# Reshaping a minibinder for a GIY-YIG domain-containing protein

The target is a GIY-YIG domain-containing protein.

Target sequence: MNYTYILRCRDGSLYTGWTNNLEKRLACHNEGKGAKYTRARRPVELAYYETFQTKEEAMRREWEIKRMTRAGKILLIEKQWKSGKK

Starting minibinder: ESFEELLEEAADATGEDEDDVKDEYFSPEKYPEVSALLIKISTLSKGSAEYKKLMKQFGNYFISFLKKKIKEGIASGKASAKAKAKAKKQ

In silico complex, binder last:
């Protein structure tokens, strides 16, 4: 299973990534073993995720989300929280 | 080998952060063929034959890019490998 995700950092900034193991990757970020961006802005929390059958799909989605404005990413986060059906 | 393992290996070989490696691959200035491919994919119906074909090509491009970064990092690498080796020993 492959994931595209958005983390909310301590300073309120948003980080987008992909992984095949969401829990492991979140722990890596918070342990300072993730990305340079999140290491400086710990703790981070999972704000949004999408699931894909292939890693190519997860990577393409990462590219797509990274091109969004902050407002666009916030809309994704809010829509997922409001759905409740997740 | 997974994309994550190759990405980590490429970052290690070059002394770059994984995000920097990914940002290079996504750069329209450095890899316009990747950006063009991703834009074309975004116009296709998911599940169509062409979508699946181009998505596979995108994945193959990434693998090739990472293998090239690993080779270049090793080849260029005495100063880079030295700095990276010190970082790895943490």
């Amino acid at each position: 299973m492959n994931y595209t995700y958005i983390l909310r950092c301590r300073d309120g900034s948003l980080y987008t990534g992909w992984t095949n193991n969401l829990e492991k990757r979140l722990a890596c970020h918070n342990e300072g073993k993730g990305a340079k961006y999140t290491r400086a802005r710990r703790p981070v929390e999972l704000a949004y995720y999408e699931t894909f059958q292939t890693k190519e799909e997860a990577m393409r989605r990462e590219w797509e989300i990274k091109r969004m404005t902050r407002a666009g990413k916030i809309l994704l986060i809010e829509k997922q929280w409001k759905s409740g059906k997740k | 080998e997974s994309f994550e393992e190759l990405l980590e290996e490429a970052a290690d070989a070059t002394g770059e952060d994984e995000d920097d490696v990914k940002d290079e691959y996504f750069s329209p200035e450095k890899y316009p063929e990747v950006s063009a491919l991703l834009i074309k994919i975004s116009t296709l119906s998911k599940g169509s034959a062409e979508y699946k074909k181009l998505m596979k090509q995108f994945g193959n491009y990434f693998i090739s890019f990472l293998k090239k970064k690993i080779k270049e990092g090793i080849a260029s690498g005495k100063a880079s490998a030295k700095a990276k080796a010190k970082a790895k020993k943490q």

All structures and binding effects described here are predicted by computation, not measured in a laboratory.

## 1. S35D + F58L

In the starting binder, S35 in helix 3 has no stable partner, while F58 in helix 4 lies against target E56, M59 and R60. The variant ranks higher and becomes the working design.

D35 hydrogen-bonds to target W63, and the smaller L58 keeps only the M59 contact. Elsewhere, binder D19 moves from target Y15 to H29. The new bond or an easier fit for leucine could explain the gain.

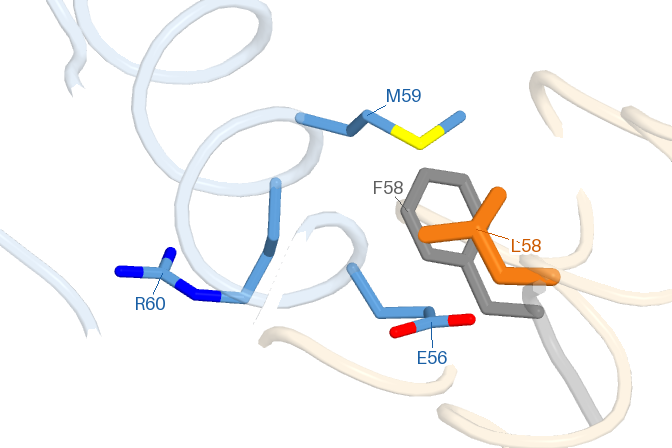
F58L beside target E56, M59 and R60, with the old side chain gray, the new one orange and target residues blue. Dashes in these pictures mark polar contacts in a single prediction; the text counts only contacts that most of the models share.

## 2. F3Y + D20Q

Binder F3 in helix 1 touches target W18, N20 and K55. D20 in helix 2 meets target A35 and holds K36 through a salt bridge and a hydrogen bond to its backbone. The pair is predicted to be very damaging.

Y3 gains a hydrogen bond to target E56, but neutral Q20 only grazes K36, and binder D17 loses its bridge to target R39. The lost charge pairing may outweigh the new bond.

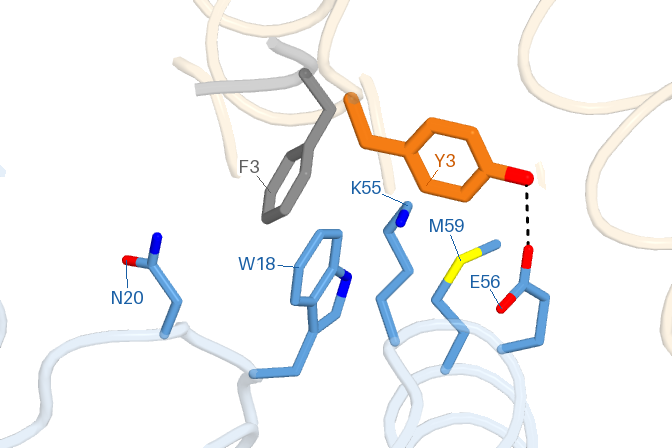
F3Y with target W18, N20, K55, E56 and M59.

## 3. Y51M + L58Q

In binder helix 4, Y51 rests against target R60 and L58 against M59. This variant ranks far lower.

The binder shifts, M51 finds no lasting contact, and Q58 hydrogen-bonds to the backbone of target E56. A polar amide is probably a poor substitute for leucine beside methionine, though losing the tyrosine may also matter.

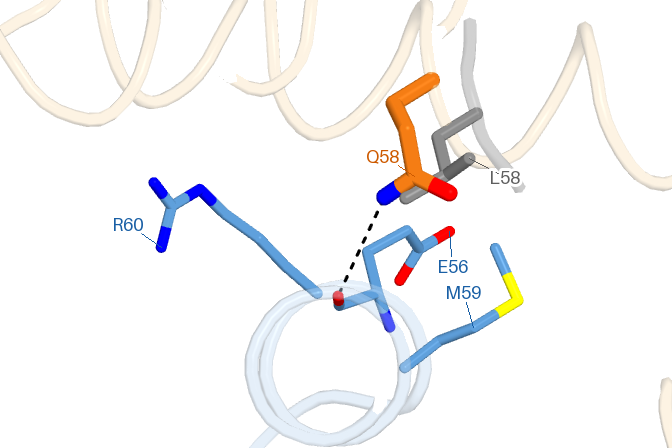
L58Q near target E56, M59 and R60.

## 4. D19E + F62W

Binder D19 in helix 2 forms a salt bridge with target R25 and hydrogen bonds with H29 and the G34 backbone. F62 in helix 4 contacts target W18 and M59. The result is far inferior by the score.

The longer E19 keeps R25 but trades H29 and G34 for Y15 and A35, approaching the target's negative E62. Binder W62 exchanges W18 for E56. Either larger side chain may fit its site poorly.

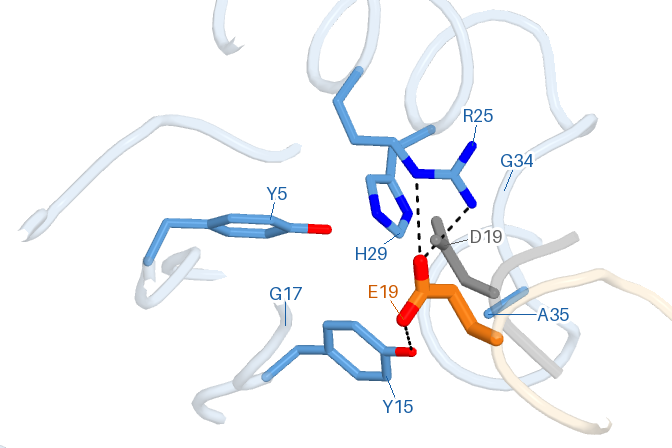
D19E among target Y15, R25, H29, G34 and A35.

## 5. D20R + L38W

Binder D20 pairs with target K36, and L38 in helix 3 nestles against target R60 and W63. These replacements are expected to hurt badly.

The binder cannot be placed reliably, so its new contacts are unknown. Repulsion between arginine and K36 is plausible, as is crowding by tryptophan.

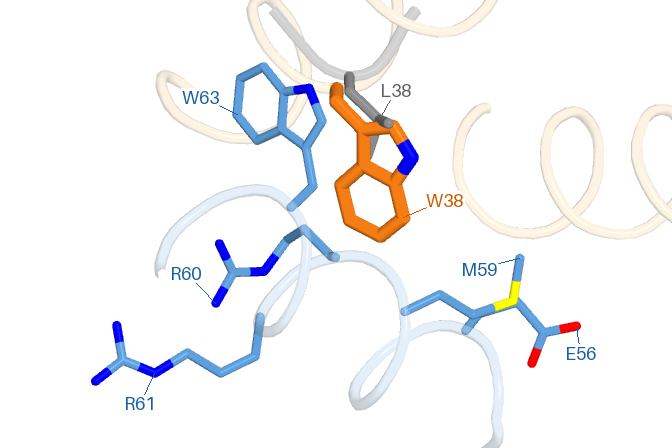
L38W laid onto the earlier design's pose, near target M59, R60 and W63.

## 6. D19E + I39K + A87K

Binder D19 engages target R25, H29 and G34, I39 in helix 3 touches target W63, and A87 in helix 5 has no regular partner. The variant ranks lower.

E19 keeps those neighbors and adds target Y5 and A35, K39 still meets W63, and K87 stays free. However, binder D20 loses its salt bridge to K36, suggesting that extra length at position 19 disturbs the adjacent pairing.

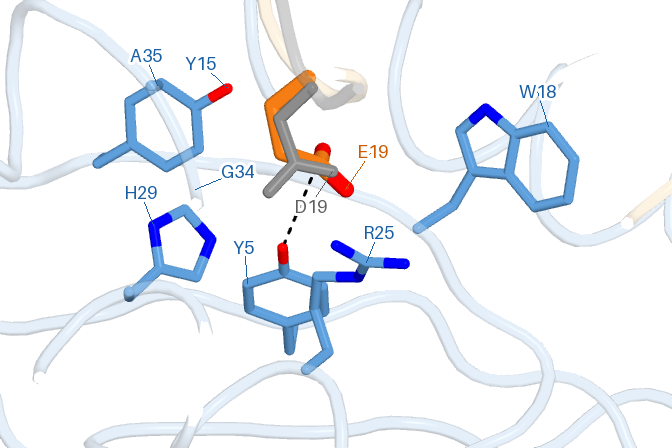
D19E with target Y5, R25, H29, G34 and A35.

## 7. F3S + K46R

Binder F3 lies against target W18, N20 and K55, while K46, in a loop, sits near the similarly charged target R60. The combination is predicted to be advantageous and is carried forward.

S3 touches only K55, and R46 remains near R60. These contacts do not explain the gain, but an aromatic ring at position 3 appears unnecessary.

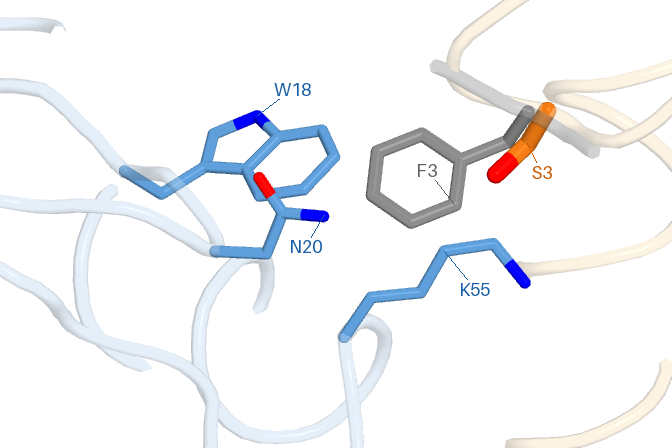
F3S beside target W18, N20 and K55.

## 8. E4I + I41K + R46H

Binder E4 in helix 1 hydrogen-bonds to target N20. I41 in helix 3 touches target R60, with binder R46 nearby. The variant ranks far below the working design.

In a shifted pose, I4 meets target W18, K55 and M59, K41 brushes target E64, and H46 has no partner. Salt bridges from binder D17 and E18 disappear. The new hydrophobic contact may pull the binder out of alignment, though no replacement is tested alone.

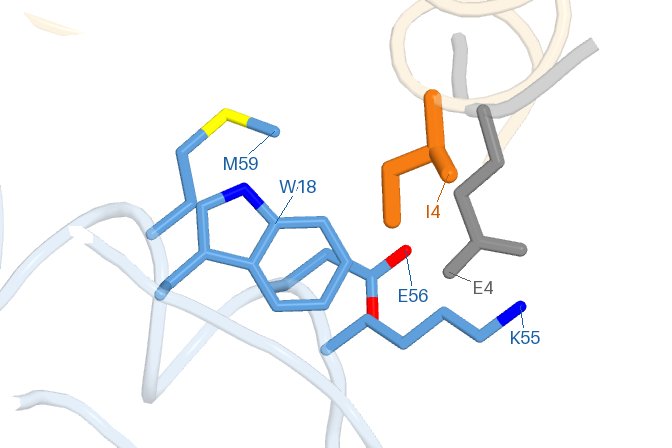
E4I near target W18, K55, E56 and M59, with the old binder laid onto the new pose.

## 9. Y25F + F62Y + I74V

Binder Y25 in helix 2 touches target M59, F62 touches W18 and M59, and I74 in helix 4 makes no persistent contact. Superior by the score, this variant becomes the working design.

Both rings keep their partners, and V74 stays off the interface. Removing one hydroxyl and adding another may refine the fit around M59, but the contacts reveal no clear cause.

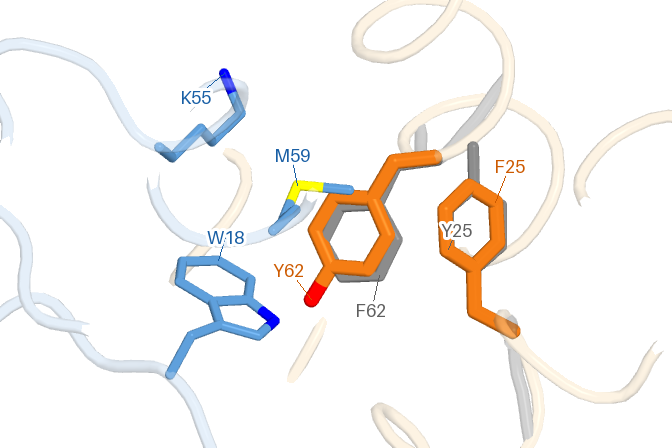
F62Y and Y25F with target W18, K55 and M59.

## 10. I39E + S45K + A79G

Binder I39 leans on target W63, while loop residues S45 and A79 have no stable partners. The ranking is essentially unchanged, and the working design stays.

E39 keeps W63 and adds a salt bridge to target R67, while K45 and G79 remain free. The bridge may only repay the cost of drawing charged groups out of water.

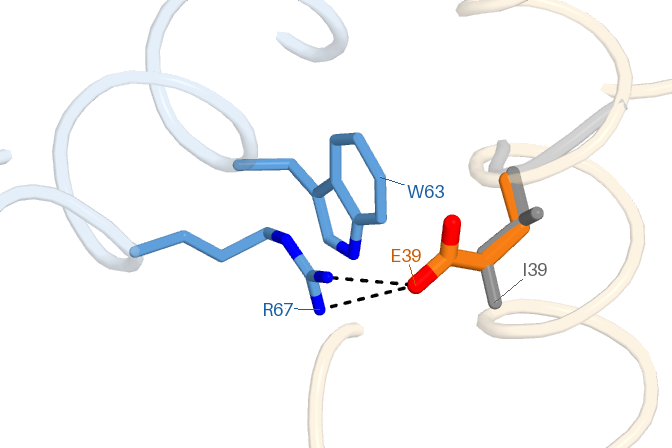
I39E beside target W63 and R67.

## 11. L38D + R46H

Binder L38 contacts target R60 and W63, and binder R46 lies near R60. This pair is predicted to be severely damaging.

D38 forms a salt bridge with R60 but abandons W63, H46 makes no lasting contact, and the binder moves. Charge pairing seems unable to replace leucine's hydrophobic fit, although histidine may share the blame.

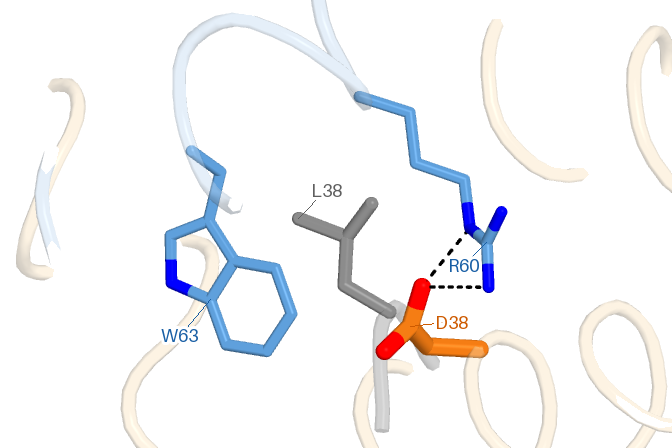
L38D beside target R60 and W63.

## 12. I39E + S76K

Binder I39 touches target W63, and S76 in helix 4 is off the interface. The replacements are predicted to be tolerated, with no gain, and are not kept.

E39 again holds W63 and bridges to target R67, while K76 finds no partner. Seeing this twice suggests that the extra bridge adds little.

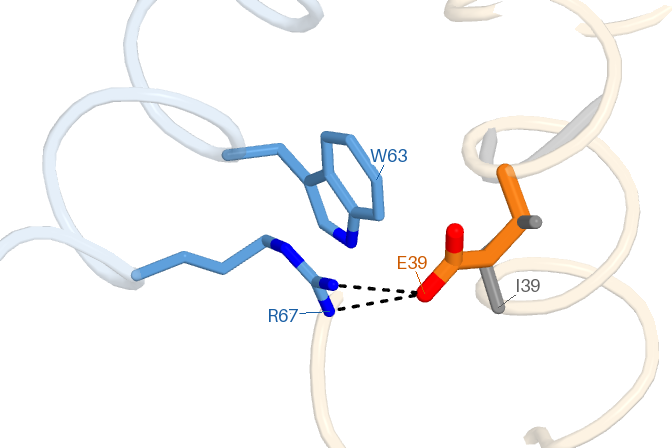
I39E with target W63 and R67.

## 13. S45K + G73A

Neither binder S45 in its loop nor G73 in helix 4 contacts the target consistently. The variant ranks about level with the working design, which is retained.

Both new side chains also stay clear, which probably explains the indifference. Binder D19 adds a hydrogen bond to target Y5 without evident benefit.

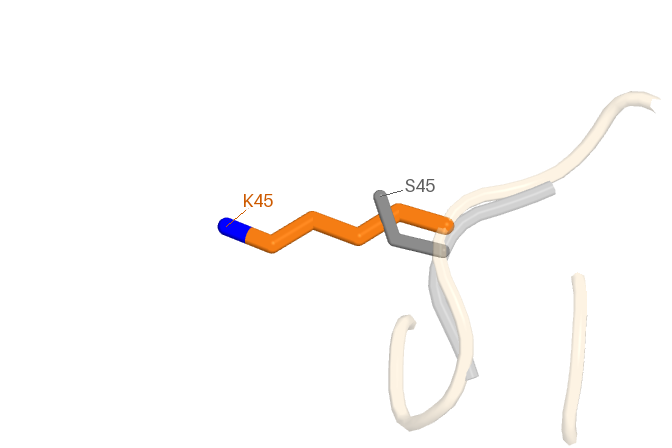
S45K, with no target residue close enough to draw.

## 14. F26Y + R46K

Binder F26 in helix 2 lies against target M59, E62 and W63, and R46 neighbors target R60. The pair is expected to neither help nor hurt, and is set aside.

Y26 keeps those partners and hydrogen-bonds to E62 and the M59 backbone, while K46 stays near R60. Binder Y51 loses its hydrogen bond to R60, so gains and losses may cancel.

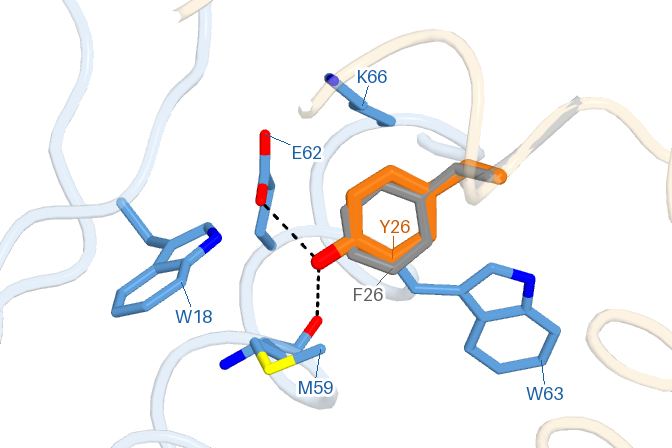
F26Y among target W18, M59, E62, W63 and K66.

## 15. E18Q + K22G + M55A

In binder helix 2, E18 bridges to target R25, and K22 lies along target W18, hydrogen-bonding to its backbone. M55 in helix 4 covers target E56, E57 and R60. The variant is far inferior by the score.

Q18 and A55 make only glancing contacts, and G22 has no steady one. Weakening several sites together likely explains the drop, and glycine may also loosen the helix.

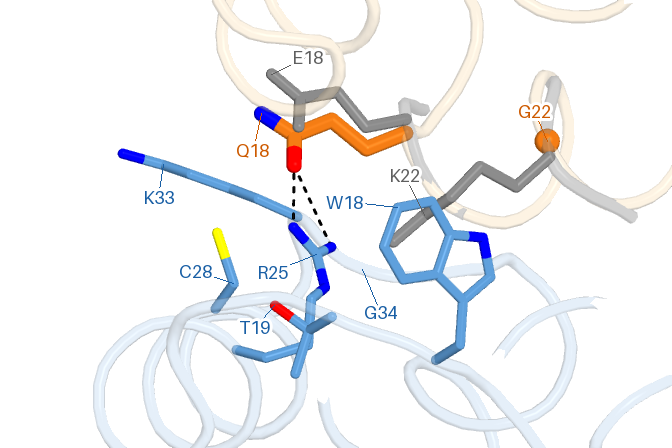
E18Q and K22G near target W18, R25, C28, K33 and G34.

## 16. D17Y + D23A + D35K

Binder loop residue D17 touches target G34 and A35 and bridges to R39. D23 in helix 2 bonds with target Y15 and K66 but sits near the negative E62. Binder D35 hydrogen-bonds to target W63. The set is predicted to be tolerated, and the working design stands.

Y17 spreads along target K33 to K36 and hydrogen-bonds to R39, while A23 and K35 largely disengage. Either tyrosine compensates or these aspartates contribute little.

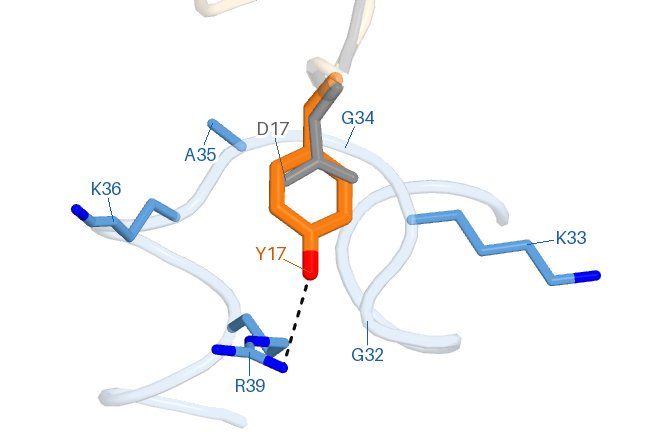
D17Y alongside target G32 through K36 and R39.

## 17. D19E + L38G

Binder D19 holds target R25, H29 and G34, and L38 meets target R60 and W63. This variant is expected to hurt.

E19 keeps its neighbors and adds target Y5 and A35. G38 scarcely reaches W63, and binder Y51 lets go of R60. Lost hydrophobic contact is a likely cause, though every variant containing D19E has ranked lower.

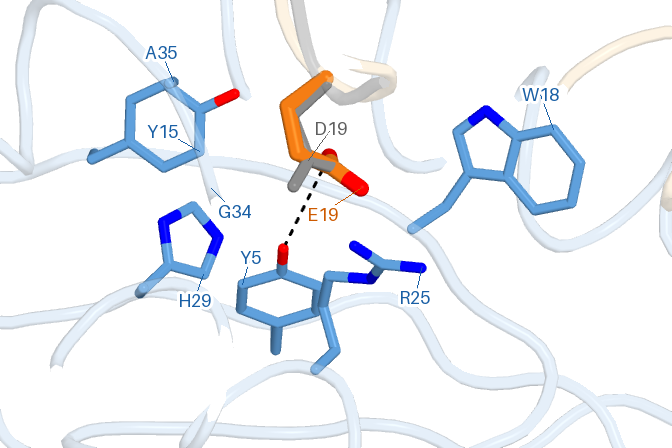
D19E near target Y5, R25, H29, G34 and A35.

## 18. E18V + I39P + Y62F

Binder E18 pairs with target R25, I39 touches W63, and Y62 touches W18 and M59. The variant ranks much lower.

Each new residue keeps the same neighbors, but V18 cannot form a salt bridge. Proline may also distort helix 3, consistent with binder D35 losing its hydrogen bond to W63. The effect of Y62F cannot be separated out.

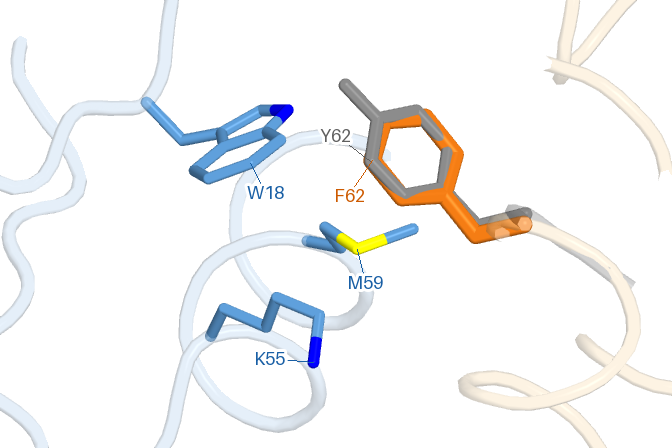
Y62F beside target W18, K55 and M59.

## The resulting design

Variant 9 is the best overall and ranks far above the start. It carries F3S + Y25F + S35D + K46R + F58L + F62Y + I74V, and its interface is predicted with confidence.

Final sequence: ESSEELLEEAADATGEDEDDVKDEFFSPEKYPEVDALLIKISTLSRGSAEYKKLMKQLGNYYISFLKKKIKEGVASGKASAKAKAKAKKQ

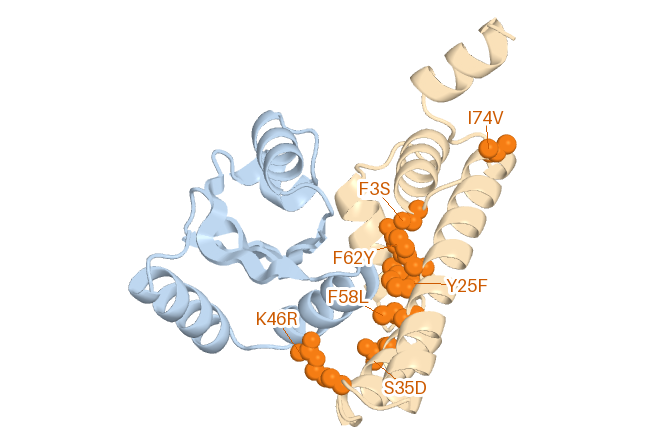
The final complex, with the target pale blue, the binder pale orange and side chains that differ from the start as orange spheres.

## What this target wants

The predictions favor hydrophobic coverage of target W18, M59, R60 and W63. The binder supplies it with aromatic rings at 25, 26, 51 and 62, leucines at 38 and 58, and methionine at 55, while K22 lies along W18. They also favor an acidic stretch, binder E18, D19 and D20, facing target R25, H29 and the G34 to K36 segment, with the shorter aspartate preferred at 19.

Binder position 3 can be small, 39 accepts isoleucine or glutamate, and 46 accepts arginine or lysine. Because replacements come in groups, individual warnings are inferences. Still, the predictions argue against removing the charge at 18 or 20, making 58 polar, putting tryptophan, aspartate or glycine at 38, and placing helix breakers in the interface. An added salt bridge or hydrogen bond does not by itself promise better predicted binding.